Reshaping a helical minibinder against a Paenibacillus STAS/SEC14 protein

The target is a STAS/SEC14 domain-containing protein from Paenibacillus, possibly just one domain of it. The site is a patch of loops and adjoining helices, faced by the second and third helices of a 66-residue binder. Every structure and every effect on binding described here comes from computation, with no experiment behind it.

Target sequence: MVYYESPQVEISWNEAQQIIELTWKAFAQDAQFRTAMDKVVELAGKMNGSKVLYDNRKMSVISQEDQAWVSQNWVKRASDIQYCAVVEPEKVVAKSSLNRIVGTIDEFPYELKSFQLREDAVNWLTEMRHKVR

Starting binder: LREEIKKFKDFMEPYLSEDDKDRLEYYFETMLDLMESASEEEKETIIDTFLDVKEYYVEKVIEELQ

In silico complex, binder last:
Amino acid sequence: MVYYESPQVEISWNEAQQIIELTWKAFAQDAQFRTAMDKVVELAGKMNGSKVLYDNRKMSVISQEDQAWVSQNWVKRASDIQYCAVVEPEKVVAKSSLNRIVGTIDEFPYELKSFQLREDAVNWLTEMRHKVR
Amino acid sequence: LREEIKKFKDFMEPYLSEDDKDRLEYYFETMLDLMESASEEEKETIIDTFLDVKEYYVEKVIEELQ
Repeated sequence: MVYYESPQVEISWNEAQQIIELTWKAFAQDAQFRTAMDKVVELAGKMNGSKVLYDNRKMSVISQEDQAWVSQNWVKRASDIQYCAVVEPEKVVAKSSLNRIVGTIDEFPYELKSFQLREDAVNWLTEMRHKVR
Repeated sequence: LREEIKKFKDFMEPYLSEDDKDRLEYYFETMLDLMESASEEEKETIIDTFLDVKEYYVEKVIEELQ
């Protein structure tokens, strides 16, 4: 089920596997970027979803301001999320942006793992157990 | 890439806020730093990223002028 779509991103609920799937399609900044990340949190709450797949293959650069917003604001609101699988970006600038975000977060509230292949990311998520809180 | 960045910055300068200029400088510095050690395949992705950013700001300025 497609939950949110824009020229920059698609967010879907995978009912069969209970995975929130975010696919970056293009460059996003400010509202385009932050709205997408907020939709992930919304969908997690609505579906009681704890697993997120970030398909970052087409992701572009992330601004300094959006990076700081993720580490200082968004992460604190993502408490329902327990596992994140990241499919590595094709674009080296995007990888640099992700590395900076990861490097600025002292403690992740969830388990995070990176993969070269989308199939491997999905397989890893299906092995993870939803923790009752 | 440096020459293309300079042409774009000079062209857009009258239309951009100081905040927009600062964001662009961050993007361009990142791209140029990565270009120094990039493989040929990676260089193509840096150029694609430059074009993405360029398109975003051109569209933003056009919308603001309307």

The target offers hydrophobic surface at F27 and V61, both in loops, and at the helical pair V92 and V93. Around them lie polar residues, including Q29, S60, S63, Q64, K91 and R100. Each mutant is built on the current lead and compared with it.

The first mutant swaps Y to W at position 26, in helix 2, and T to Q at 45, in helix 3. The tyrosine rests on the target's S63, Q64 and R100 and hydrogen-bonds to Q67 and R100, while the threonine touches K91 and bonds to the V92 backbone. Put simply, the pair is predicted to make this binder stick more tightly, and it becomes the current lead. W26 lies on S63 and Q64 without the tyrosine's hydrogen bonds, and Q45 reaches the backbone of both E90 and V92. The broader ring or the longer amide could be responsible.

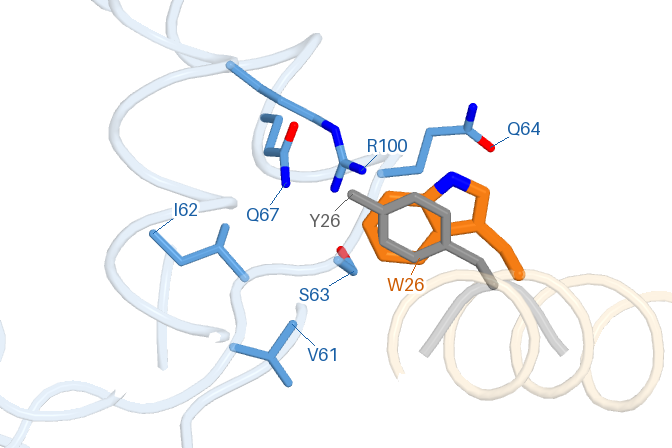
Y to W at position 26 near target S63, Q64, Q67 and R100, with the old side chain gray, the new one orange and target residues blue. The close-ups each come from a single predicted structure, whose polar contacts are dashed; the text follows the consensus of the predictions, so the two can differ.

Next is D to E at position 52, in helix 3, where the aspartate touches target F27, hydrogen-bonds to S60 and forms a salt bridge with K91. Should this swap be adopted, the target is expected to be held about equally tightly, so the lead stands. Glutamate keeps all three contacts and adds a bond to the F27 backbone, but binder I46 loses target V93. Either acid seems to fit.

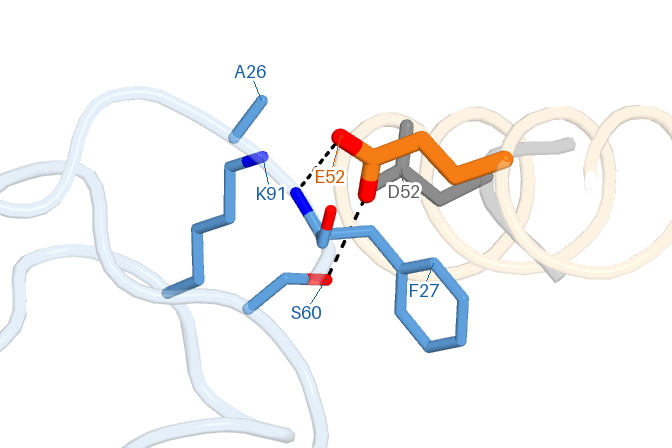
D to E at position 52 beside target F27, S60 and K91.

Four swaps then come together: R to Y at 23, W to Y at 26, L to I at 34 and D to K at 48. R23 forms salt bridges with target D30 and E65, W26 covers S63 and Q64, L34 touches V93, and D48 has no steady partner. The model suggests that this set leaves affinity far lower than before. The binder can no longer be placed with confidence, so there are no new contacts to read. Removing the arginine from two acids is one plausible cost among several.

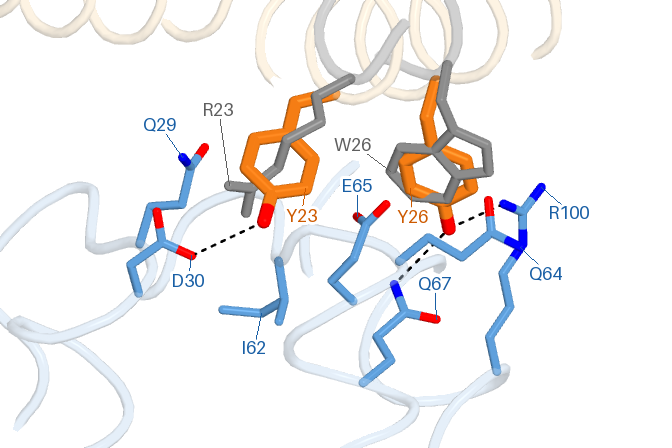
W to Y at 26 and R to Y at 23, with target D30, Q64, E65 and R100.

Another mutant swaps E to D at position 42, a helix 3 residue leaning on target V92. The shorter acid is predicted to stick about as well, and the lead is unchanged. D42 still reaches V92, which suggests this contact does not need the extra carbon.

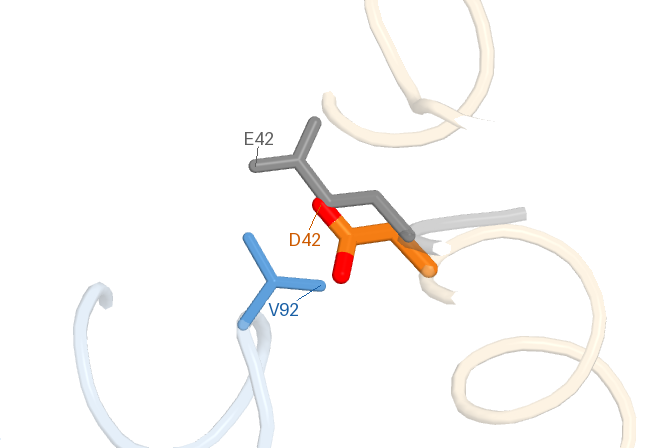
E to D at position 42 beside target V92.

Position 42 changes again, E to K, along with Q to L at 45, whose amide bonds to the backbone of target E90 and V92. Should these be adopted, the computed grip on the target will be weaker. K42 only grazes V92, and L45 keeps its contact with K91 but loses both hydrogen bonds, as leucine has no polar tip. That is a likely cost, though the charge reversal near K91 may matter too.

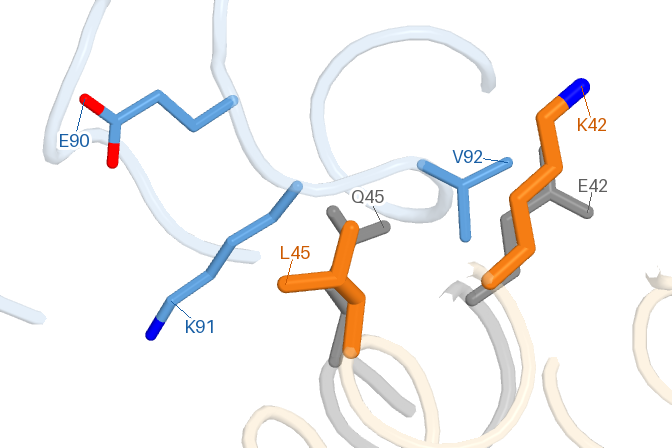
Q to L at 45 and E to K at 42, with target E90, K91 and V92.

The next mutant trims helix 3: E to S at 42, I to V at 46, Y to A at 56 and Y to L at 57. E42 touches target V92, I46 both V92 and V93, Y56 spans F27, Q29 and Q32, and Y57 hydrogen-bonds to Q29. Modelled affinity ends up far lower. S42 still meets V92, but V46 hardly reaches the valines, A56 retains only F27, and L57 has no lasting contact. Thinner packing at both ends of the site probably adds up.

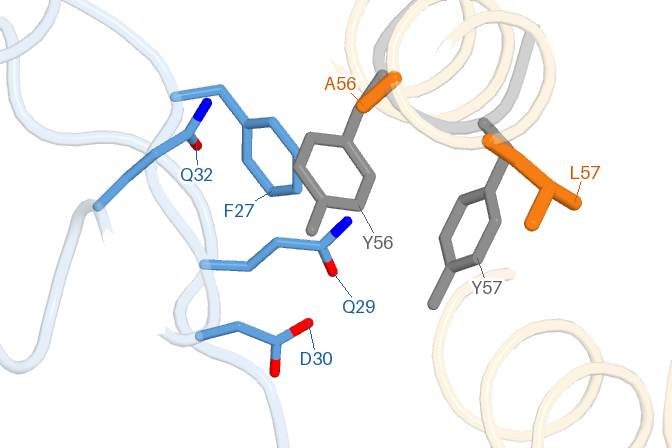
Y to A at 56 and Y to L at 57, with target F27, Q29 and Q32.

A conservative set follows: Y to F at 15, W to Y at 26, L to I at 34 and V to L at 53. Y15, in helix 1, is off the interface, W26 sits on target S63 and Q64, L34 on V93 and V53 on F27. Put simply, the prediction is a binder that sticks far less tightly. Yet Y26 recovers its bonds to Q67 and R100, I34 touches both valines, and L53 stays on F27. Binder residues 27, 45 and 46 each lose a contact, hinting at poorer seating, but no single swap can be blamed.

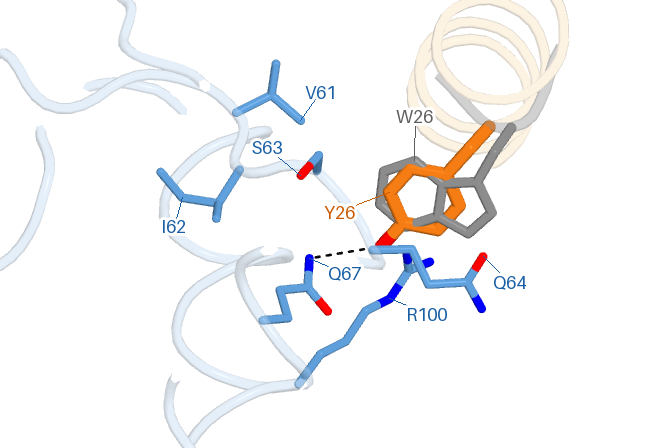
W to Y at position 26 near target S63, Q64, Q67 and R100.

Now comes Y to W at position 27 alone. This helix 2 tyrosine nestles among target F27, Q29, V61 and S63 and hydrogen-bonds to Q29. Should the swap be adopted, the target is expected to be held far more weakly. Tryptophan keeps those partners and adds I62, but across helix 3, Q45 loses its bond to target E90, I46 loses V93 and D52 loses S60. The larger ring may prop the binder out of position, although those last two losses also accompany the harmless swap at 42.

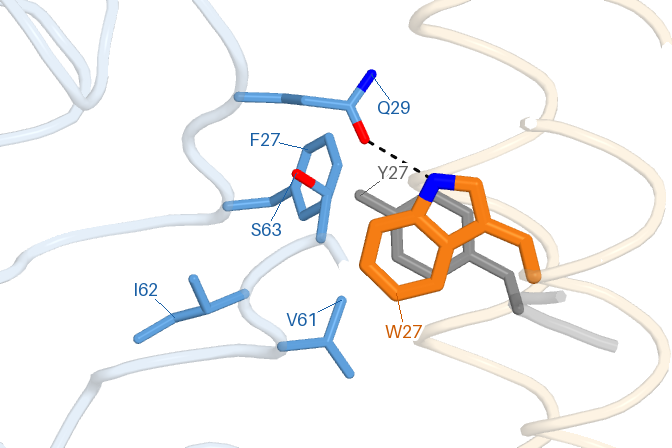
Y to W at position 27 among target F27, Q29, V61, I62 and S63.

The following mutant pairs W to Y at 26 with D to E at 52, replacing the ring on target S63 and Q64 and the acid beside F27, S60 and K91. The model suggests that this leaves affinity far lower. E52 keeps the aspartate's partners, and Y26 again bonds to Q67 and R100. Since E52 alone is neutral on this lead, suspicion falls on the loss of tryptophan. The contacts do not show why, but exposed hydrogen bonds compete with water and may be worth less than a broad ring.

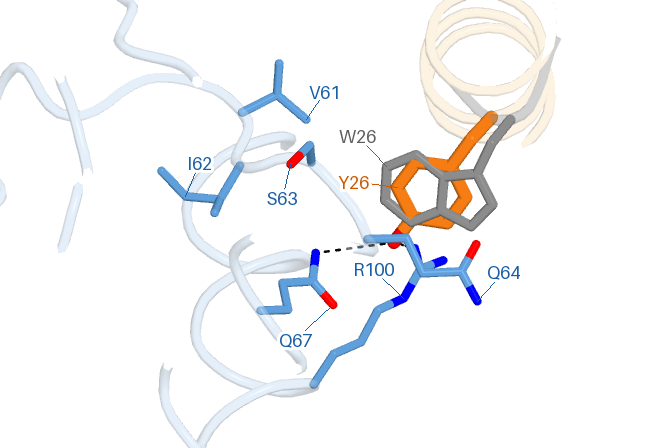
W to Y at position 26, with target S63, Q64, Q67 and R100.

Then come D to E at 10, W to Y at 26, T to E at 30 and L to I at 34. D10 and T30 have no steady contacts, while W26 lies on target S63 and Q64 and L34 on V93. This binder is predicted to stick less tightly. E30, in helix 2, gains a hydrogen bond to S96 and a salt bridge with R100, and I34 meets both valines, but Y26 touches only Q64. The new polar links apparently cannot offset the other changes.

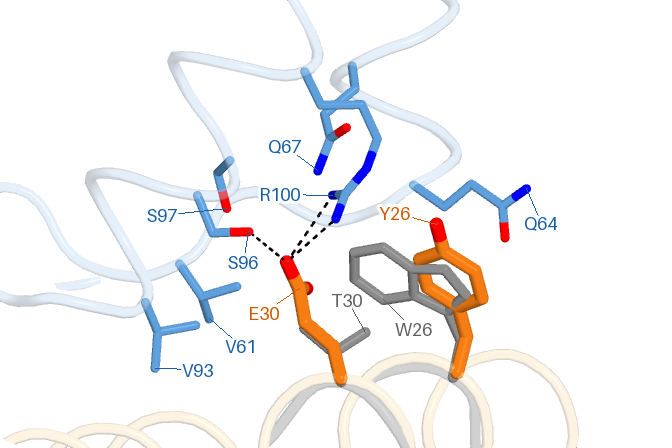
W to Y at 26 and T to E at 30, with target Q64, S96 and R100.

Another set swaps E to G at 13, D to G at 22, T to F at 30 and Y to V at 56. Only Y56 has steady target partners, namely F27, Q29 and Q32. Should these be adopted, the modelled hold will be tighter, and this mutant becomes the current lead. F30 settles against V61, V93, S96 and R100, V56 keeps only F27, and neither glycine engages the target. Binder D52 also loses its bond to S60. Burying a ring against two valines is an attractive explanation, though this mutant cannot isolate it.

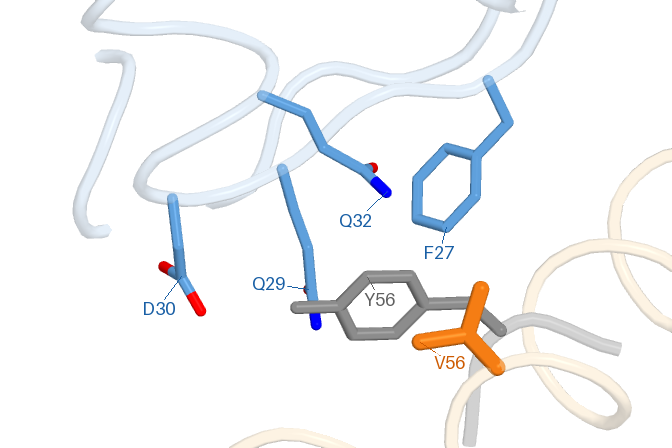
Y to V at position 56 near target F27, Q29 and Q32.

On this lead, S to T at 37 is paired with D to E at 52. S37, in helix 2, makes no steady contact, and D52 now touches only target F27. The model suggests that affinity is lower than before. E52 restores the links to S60 and K91, and T37 stays clear, so the contacts do not explain the drop. Threonine's branched side chain may suit the helix less well.

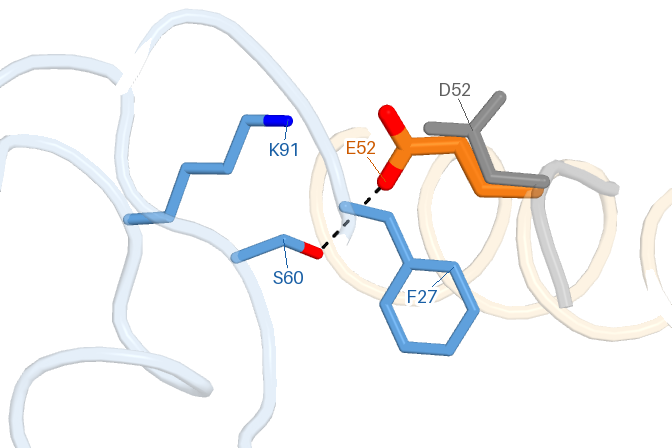
D to E at position 52 with target F27, S60 and K91.

Next is E to A at binder position 64, near the end of helix 3 and without a target partner. Put simply, the binder is predicted to stick much as before, and the lead stays. Alanine makes no contact either, so this charge appears dispensable.

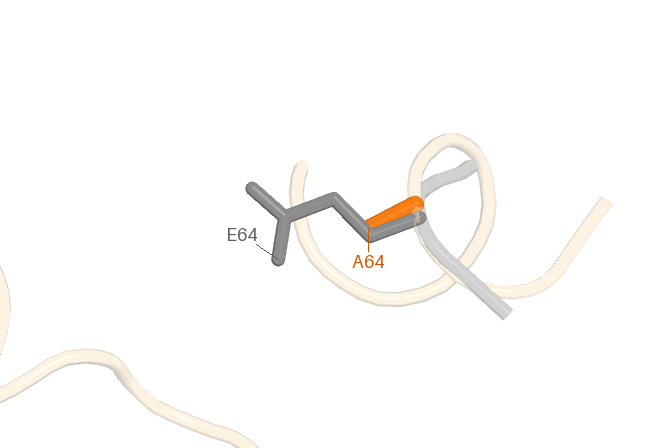
E to A at position 64, with no target residue close enough to draw.

Its neighbour, also off the interface, gets the same swap, E to A at 63. Should it be adopted, the computed hold will be about equally tight, which again leaves the lead in place. A63 touches nothing on the target, and presumably sits comfortably in the helix.

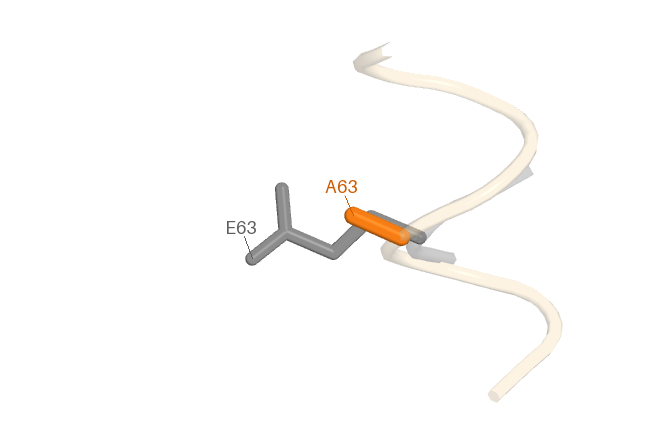
E to A at position 63, with no target residue in range.

Then F to A at position 30 removes the ring lying against target V61, V93, S96 and R100. The model suggests that this leaves affinity far lower. Alanine keeps none of those contacts. As a lone swap, it shows that this lead depends heavily on F30, most likely because the ring buries hydrophobic surface that a methyl group cannot reach.

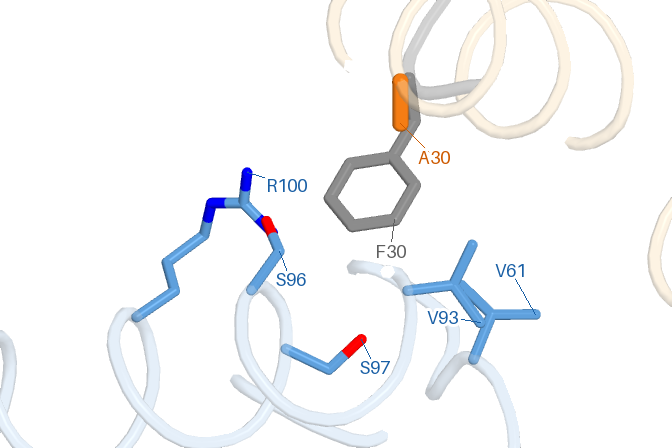
F to A at position 30 facing target V61, V93, S96 and R100.

Over in helix 1, E to M at position 4 replaces a residue with no steady target contact. Put simply, the swap is predicted to make the binder stick more tightly, and it becomes the current lead. M4 is not at the interface either, so the contacts offer no explanation. An effect on the binder's own fold or charge is possible.

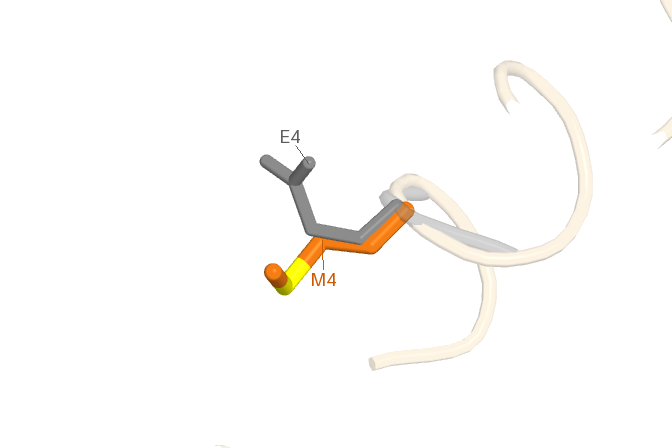
E to M at position 4, with no target residue near enough to show.

That mutant is the best overall, with a confidently modelled interface and predicted binding far stronger than the start. It carries M4, G13, G22, W26, F30, Q45 and V56.

Final binder: LREMIKKFKDFMGPYLSEDDKGRLEWYFEFMLDLMESASEEEKEQIIDTFLDVKEVYVEKVIEELQ

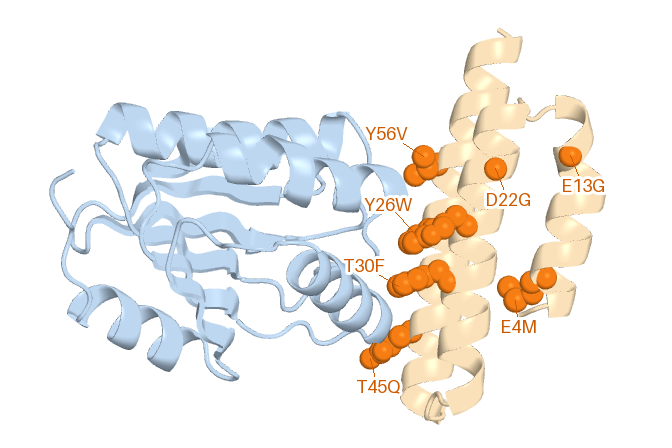
The final complex, with the target pale blue, the binder pale orange and side chains that differ from the start as orange spheres.

For this target, the predictions favor three aromatics on binder helix 2: tryptophan at 26 over S63 and Q64, tyrosine at 27 between F27 and V61, and phenylalanine at 30 against V61, V93, S96 and R100. Around them, the best design keeps R23 for the target's D30 and E65, Q45 for the backbone at E90 and V92, and Y57 for Q29, with L34, I46 and T49 on the target's valines and V53 and V56 on its F27. These supporting residues are not tested singly, so their individual worth is less certain.

The predictions argue against enlarging binder position 27, shrinking 30, returning 26 to tyrosine, or trimming several helix 3 contacts at once. Positions 63 and 64 tolerate alanine, and 42 takes either acid. Extra hydrogen bonds and salt bridges bring no clear predicted gain on their own, so well-fitted packing looks like the thing to secure first.